The target is a Tox-ART-HYD1 domain-containing protein, possibly a single domain of it: MIVYHYTSEKAYNQIMRTREFYPSFFSTALDAAYGEGWYFTDLPPSSSDKELYQLWGQPVPERVKRYLMFDIDESLLQNTRTHVYRLPLETIEGRILKLNLRYTLQRRIVIRFIEGGER

The starting binder is a nanobody: QVQLVESGGGLVQAGGSLRLSCAASGSIFSISDLGWYRQAPGKQRELVAAITSDGKTEYADSVKGRFTISRDNAKNTVYLQMNSLKPGDTAVYYCNLEHKSGPKFRIYWGQGTQVTVSS

In silico complex, binder last:
Amino acid sequence: MIVYHYTSEKAYNQIMRTREFYPSFFSTALDAAYGEGWYFTDLPPSSSDKELYQLWGQPVPERVKRYLMFDIDESLLQNTRTHVYRLPLETIEGRILKLNLRYTLQRRIVIRFIEGGER
Amino acid sequence: QVQLVESGGGLVQAGGSLRLSCAASGSIFSISDLGWYRQAPGKQRELVAAITSDGKTEYADSVKGRFTISRDNAKNTVYLQMNSLKPGDTAVYYCNLEHKSGPKFRIYWGQGTQVTVSS
Repeated sequence: MIVYHYTSEKAYNQIMRTREFYPSFFSTALDAAYGEGWYFTDLPPSSSDKELYQLWGQPVPERVKRYLMFDIDESLLQNTRTHVYRLPLETIEGRILKLNLRYTLQRRIVIRFIEGGER
Repeated sequence: QVQLVESGGGLVQAGGSLRLSCAASGSIFSISDLGWYRQAPGKQRELVAAITSDGKTEYADSVKGRFTISRDNAKNTVYLQMNSLKPGDTAVYYCNLEHKSGPKFRIYWGQGTQVTVSS
């Protein structure tokens, strides 16, 4: 499924420089019970700021300026709440998601980075 | 839309040479960064060589001095010259194209070509 990670300009630029996407302990207070991993939404970059802010339950203008777009096999994703998906930490050996790799399971691609950009 | 097609793989004796080619469709080749990756059975995909749009090169330590990446912008083609091949170089080889336009960043992948080095 196509999923997105929204982030600040500063964090985006660091990820683009290193090609390394580190997990977070949790994406919002609403997700605190699910623990560390990579958090995504199915809401595309064409979504309004208000729609994206619902993911955090508050306005977060600095956290929605850039996006990372992935294609991830939905069997790997935990739907933690409406529009929010977690890739568990243990899914990635070494616990760093590398943008310039395509991850395989049983000879099929299950995780790939597609693009990043500005909203 | 960019399509990438690798060619030039095959079976070769240890100590031999192969030249891989990757042809790109579309108009963004000359302003994009190109790379060769490989994936051996049971291993994760790894970077082999990269070349920037301005011609700077990078190599994995395991191939330095044996492999040479080059690009021909007039033919929209990136090459990997592989010399002094070893059985450990046996893998599927993939090209990629990384295109950056302002904050936007996208990665395209080819389908791969098999290289088999017999002892």

The site on the target combines helical Y12, I15 and M16, loop residues R19 and L99 to R102, and strand residues including R66, L68 and F113 to E118. The nanobody meets it with CDR3 and with framework residues Y37, R45 and W109. Numbering is sequential along each chain, not by an antibody scheme.

Every structure and every change in binding here is predicted, not measured. Each round mutates the binder that leads so far, the incumbent.

## Round 1

Problem: Does F105L+R106G reduce the binder's predicted affinity?

Solution: Yes, it does. In CDR3, F105 rests against target M16, R19 and F113, while R106 forms a salt bridge with target E115. Leucine offers less surface and glycine has no charge, so either could explain why the variant cannot be placed reliably.

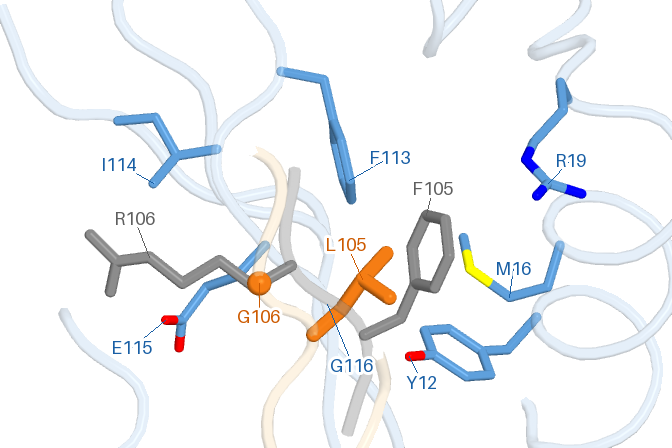
F105L+R106G overlaid on the incumbent's pose near target M16, F113 and E115, with old side chains gray, new ones orange and target residues blue. The close-ups each come from a single predicted structure, whose polar contacts are dashed; some don't hold up in repeat predictions, and the text doesn't count them.

## Round 2

Problem: Compare E98Q+R106T with the incumbent: which is predicted to bind more tightly?

Solution: The incumbent. Its CDR3 pairs E98 with target R19 and R106 with target E115. Neutral replacements can form neither salt bridge, a plausible cost, though the variant's position is uncertain.

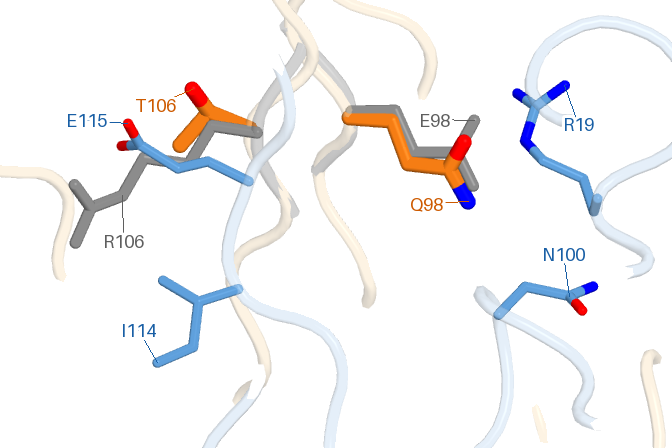
E98Q+R106T overlaid on the incumbent's pose near target R19 and E115.

## Round 3

Problem: Is predicted binding worse or better with E98Q+P103R?

Solution: Worse. Binder P103, in CDR3, lies against target E118 and hydrogen-bonds through its backbone to target Y12. No dependable pose emerges. Losing proline's rigidity may matter, but so may losing the charge on E98.

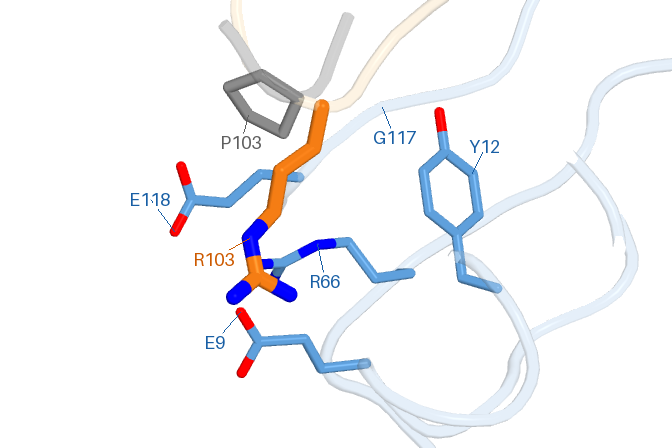
P103R overlaid on the incumbent's pose near target Y12, R66 and E118.

## Round 4

Problem: What is the expected outcome of S101R+P103G?

Solution: Probably diminished binding. Binder S101, also in CDR3, has no lasting contact to lose, but glycine removes the proline ring that meets target E118. A looser loop could be why the binding mode is unresolved.

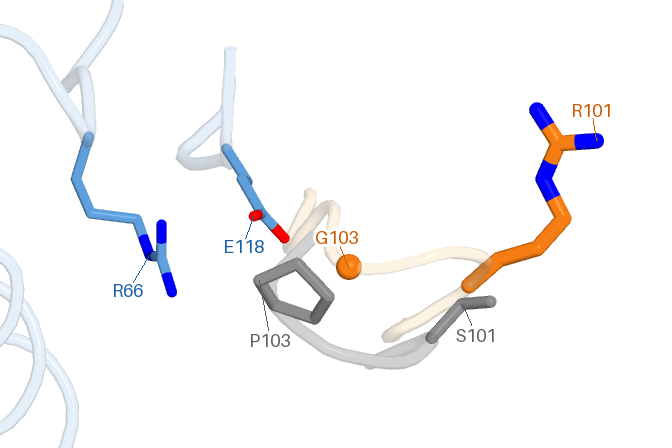
S101R+P103G, with target R66 and E118.

## Round 5

Problem: Does P103V+R106G lower the predicted affinity?

Solution: Yes. Valine is about proline's size but does not lock the backbone, and glycine gives up the salt bridge to target E115. Without a trustworthy pose, both remain suspects.

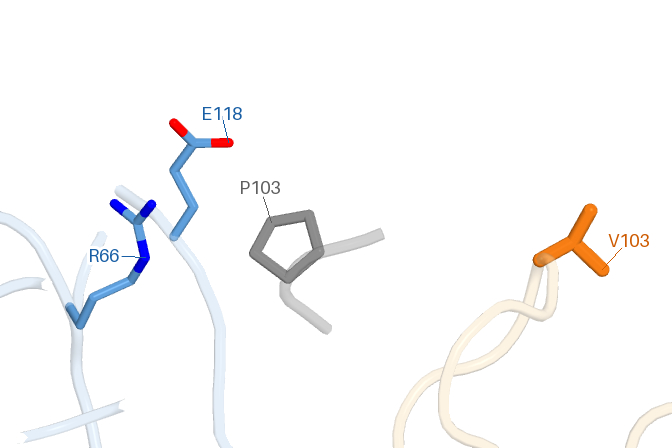
P103V overlaid on the incumbent's pose near target R66 and E118.

## Round 6

Problem: Which is modelled to bind more tightly, F105L+R106K or the incumbent?

Solution: The incumbent, and the variant's placement is unclear. Lysine keeps a positive charge for target E115, so that charge alone is not enough. The missing aromatic ring at binder 105 may be responsible, or arginine's shape may matter too.

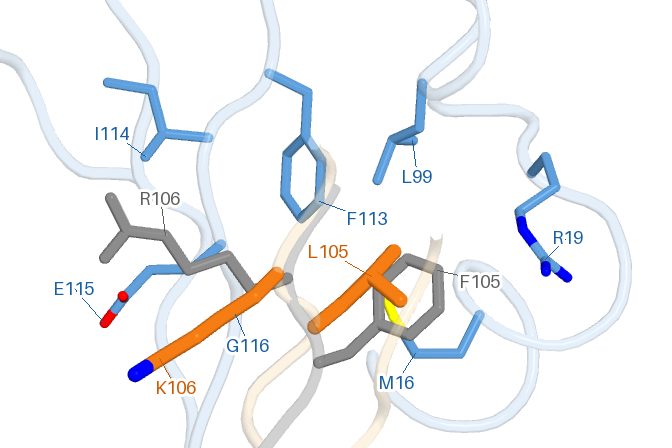
F105L+R106K overlaid on the incumbent's pose near target M16, F113 and E115.

## Round 7

Problem: Does predicted binding get worse or better with F105W+I107L?

Solution: Far better, and this variant becomes the incumbent. Binder W105 keeps phenylalanine's contacts with target M16, R19 and F113 and also reaches Y12, I15, L68 and L99. Its backbone still hydrogen-bonds to that of target G116. Binder L107, like isoleucine before it, touches target F113 and pairs backbone to backbone with I114.

Nearby, binder E98 now nestles against target R19, and binder K100 leans on target M16 and hydrogen-bonds to its backbone. The larger ring filling a mostly hydrophobic pocket is the likeliest explanation, though neither mutation is tested alone.

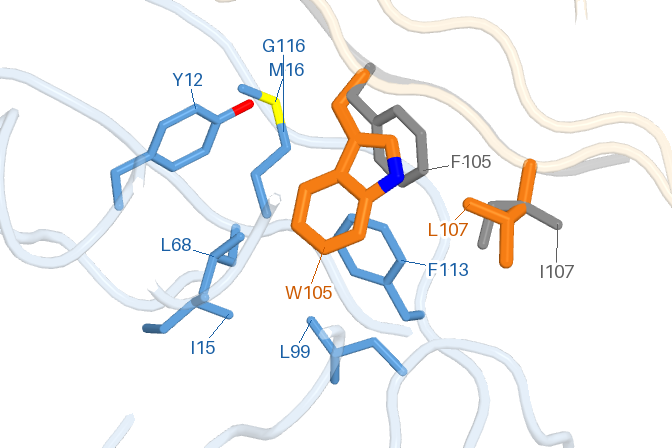
F105W+I107L, with target Y12, I15, M16, L68, L99 and F113.

## Round 8

Problem: What should we expect from D33E+K100W?

Solution: Probably much weaker binding, with no settled pose. Binder D33, in CDR1, only grazes target R19. Tryptophan at binder 100 removes a positive charge near R19, but it is bulky and unlikely to reproduce lysine's hydrogen bond to the target M16 backbone.

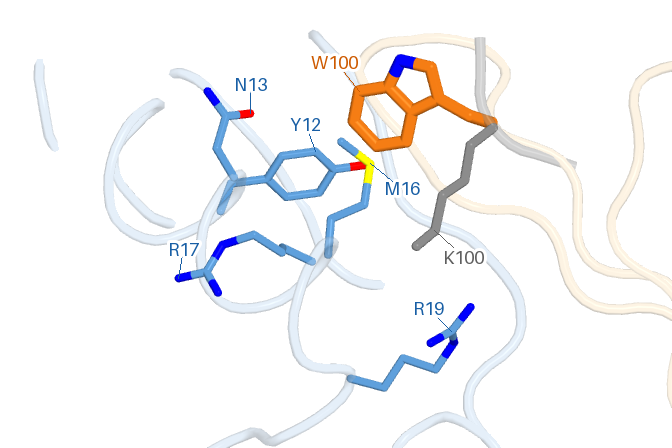
K100W overlaid on the incumbent's pose near target M16, R17 and R19.

## Round 9

Problem: Does D33Y+L107I weaken predicted binding?

Solution: Yes, greatly, and the variant cannot be positioned with confidence. Tyrosine replaces a small acid near target R19 with a large neutral ring. Isoleucine met target F113 in the starting design, but its branched shape may be less comfortable alongside binder W105.

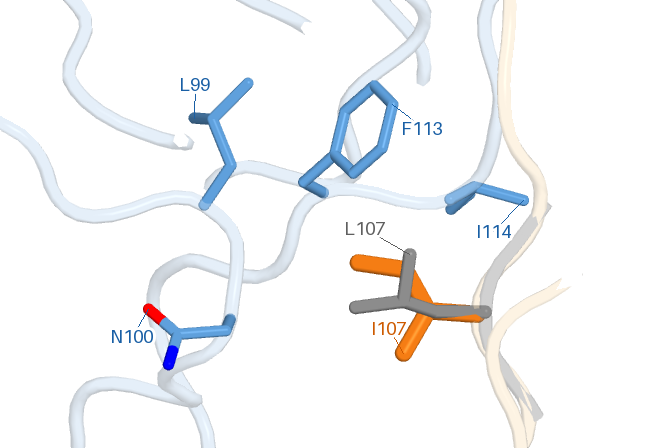
L107I overlaid on the incumbent's pose near target L99, F113 and I114.

## Round 10

Problem: Compare P103G+L107V with the incumbent: which should bind more tightly?

Solution: The incumbent, by far. Its P103 lies against target R66 and E118, and its L107 against target F113. Both replacements are smaller, so lost packing or a looser loop could account for the ill-defined pose.

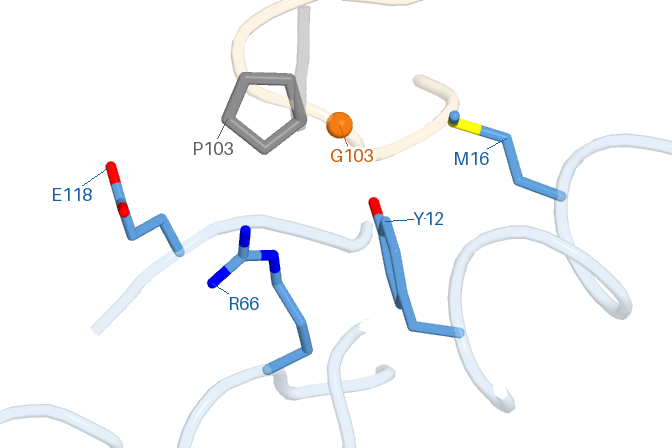
P103G overlaid on the incumbent's pose near target Y12, R66 and E118.

## Round 11

Problem: Is modelled binding worse or better with G102L+K104E?

Solution: Much worse, with no reliable placement. These CDR3 residues only brush the target, both at M16 and binder K104 also at Y12 and G116, so lost contacts explain little. The loop may need glycine's flexibility, or the new acid may be repelled by target E115.

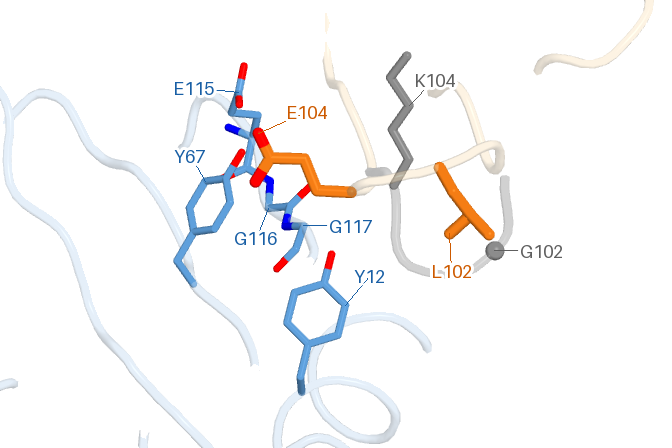
G102L+K104E overlaid on the incumbent's pose near target Y12, E115 and G116.

## Round 12

Problem: What is the expected outcome of K100M+L107Y?

Solution: Probably greatly diminished binding. Methionine resembles lysine's stem but lacks the amine that can hydrogen-bond to the target M16 backbone. Tyrosine brings bulk and a hydroxyl next to target F113. The pose is too uncertain to say which matters.

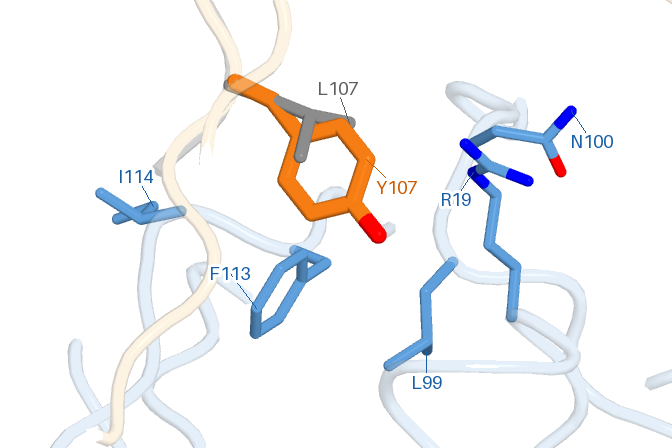
L107Y overlaid on the incumbent's pose near target R19, L99 and F113.

## Round 13

Problem: Does P103A+R106S reduce the computed affinity?

Solution: Yes, sharply, and no clear binding mode appears. Alanine offers less surface to target R66 and E118, while serine cannot form the salt bridge with target E115. Both may loosen the loop's hold on that strand.

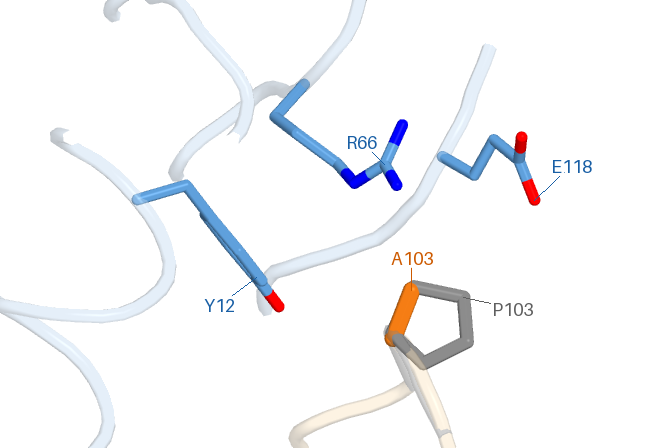
P103A, with target Y12, R66 and E118.

## Round 14

Problem: Which is predicted to bind more tightly, I31T+T52K or the incumbent?

Solution: The variant, which takes over as incumbent. Threonine makes binder position 31 in CDR1 more polar, and lysine adds a charge at 52 in CDR2. Neither position touches the target consistently before or after, so the contacts do not explain the gain.

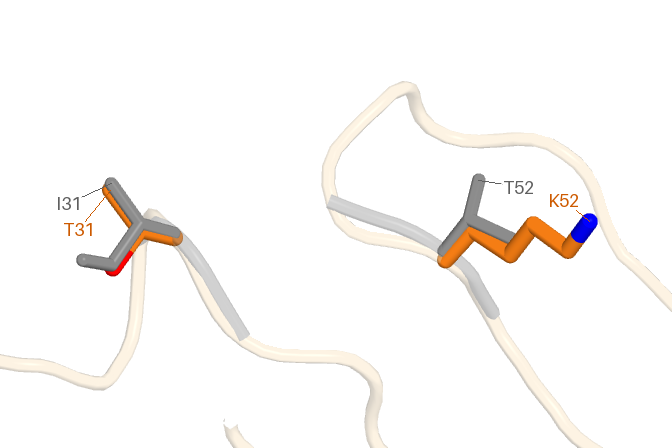
I31T+T52K, with no target residue near enough to be drawn.

## Round 15

Problem: On this incumbent, is predicted binding worse or better with P103G+L107V?

Solution: Far worse, as in round 10, and again without a dependable pose. Binder L107 now touches target N100 as well as F113. Valine's shorter reach and the missing proline remain plausible causes.

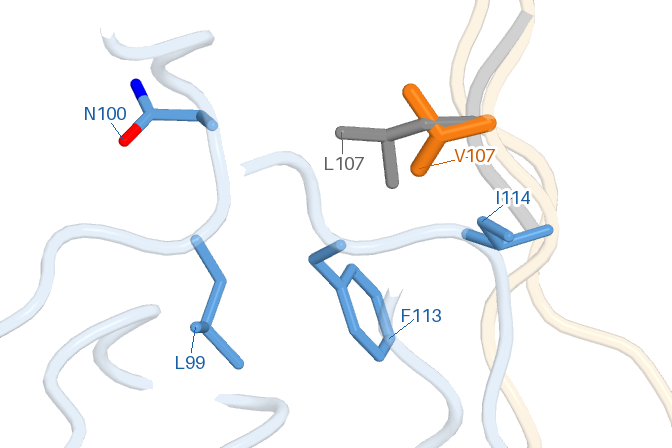
L107V overlaid on the incumbent's pose near target N100, F113 and I114.

## Round 16

Problem: What outcome is expected from D33G+E98I?

Solution: Probably a large loss of binding. Both of these binder acids lie by target R19, with E98 forming the salt bridge. Removing them leaves that arginine near the binder's positive K100 without its partner, which may explain the unresolved pose.

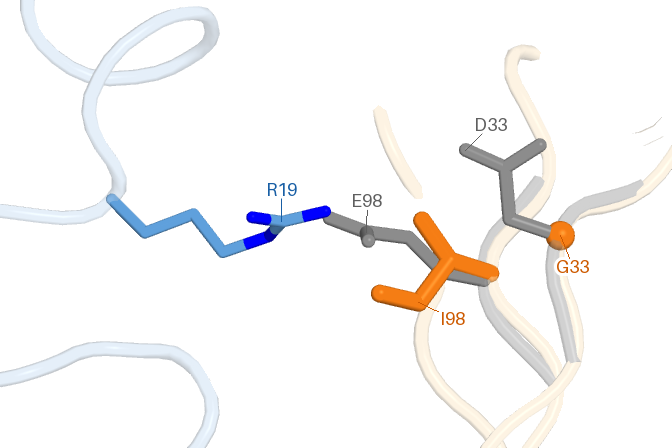
D33G+E98I overlaid on the incumbent's pose beside target R19.

## Round 17

Problem: Does P103G+W105F lower the predicted affinity?

Solution: Yes, by a wide margin, and the placement is doubtful. Phenylalanine previously fell short of target I15, L68 and L99, so the pocket is presumably underfilled. However, every variant containing P103G has lost ground, so this does not isolate tryptophan's contribution.

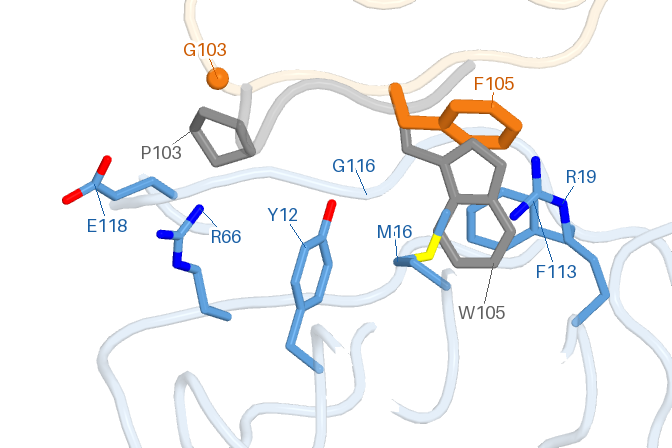
P103G+W105F, with target Y12, M16, R66, F113 and E118.

## Round 18

Problem: Compare P103K+L107I with the incumbent: which is expected to bind more tightly?

Solution: The incumbent, by a long way. Binder K103 keeps the contacts with target Y12, R66 and E118 and adds a salt bridge to target E9, but places its charge near the positive R66. Binder I107 retains leucine's contacts. Repulsion or lost rigidity may outweigh the new salt bridge.

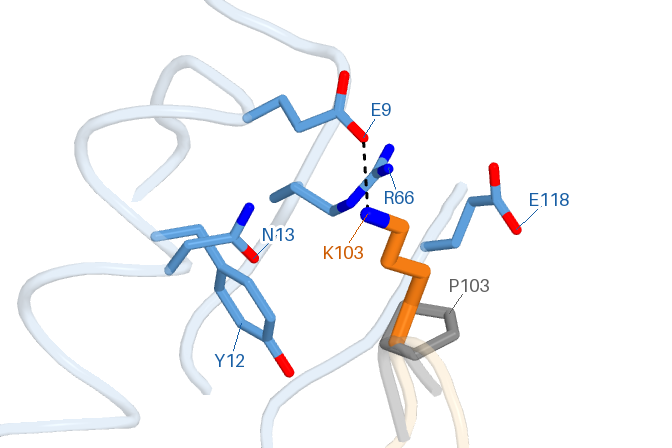
P103K, with target E9, Y12, R66 and E118.

## Round 19

Problem: Is predicted binding worse or better with P103L+L107F?

Solution: Much worse. Binder F107 extends to target M16, R19 and L99, and binder K104 gains a salt bridge with target E115. Yet binder L103 no longer meets target R66, and binder K100 loses its packing and hydrogen bond with target M16. The extra ring may crowd the pocket and shift the loop, so added contacts need not mean a better fit.

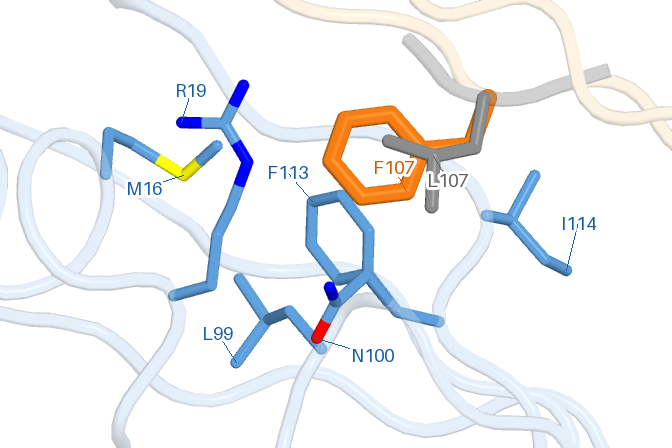
L107F, with target M16, R19, L99 and F113.

## What the target wants

The best design comes from round 14, carries I31T+T52K+F105W+I107L, and is predicted to bind far better than the start: QVQLVESGGGLVQAGGSLRLSCAASGSIFSTSDLGWYRQAPGKQRELVAAIKSDGKTEYADSVKGRFTISRDNAKNTVYLQMNSLKPGDTAVYYCNLEHKSGPKWRLYWGQGTQVTVSS

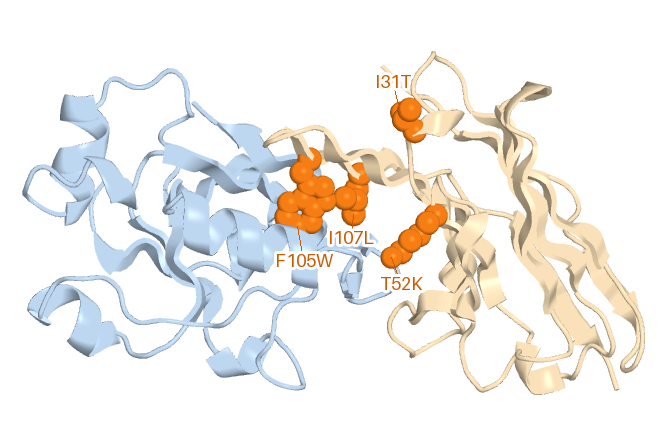
The whole final complex, with the target pale blue, the binder pale orange and the mutated side chains as orange spheres.

In this confidently modelled complex, the binder's framework supports CDR3. Y37 hydrogen-bonds to target N100, Q39 and Q44 hydrogen-bond to target T104, and R45 and W109 rest against target R102. None of these binder positions is varied.

Because mutations always come in pairs, preferences at single positions are inferences. The predictions favor tryptophan at binder 105, filling the pocket around target Y12, I15, M16, L68, L99 and F113. Beside it they favor leucine at binder 107, with the backbones of these two residues bonded to target G116 and I114.

Around that core, they favor a rigid proline at binder 103, an acid at 98 for target R19, arginine at 106 for target E115, and lysine at 100 for the target M16 backbone. Binder T31 and K52 are favored together, for reasons the contacts leave open.

The predictions argue against shrinking the ring at binder 105, putting an aromatic or a beta-branched residue at 107 beside the tryptophan, replacing P103, or removing the charges that pair with target R19 and E115.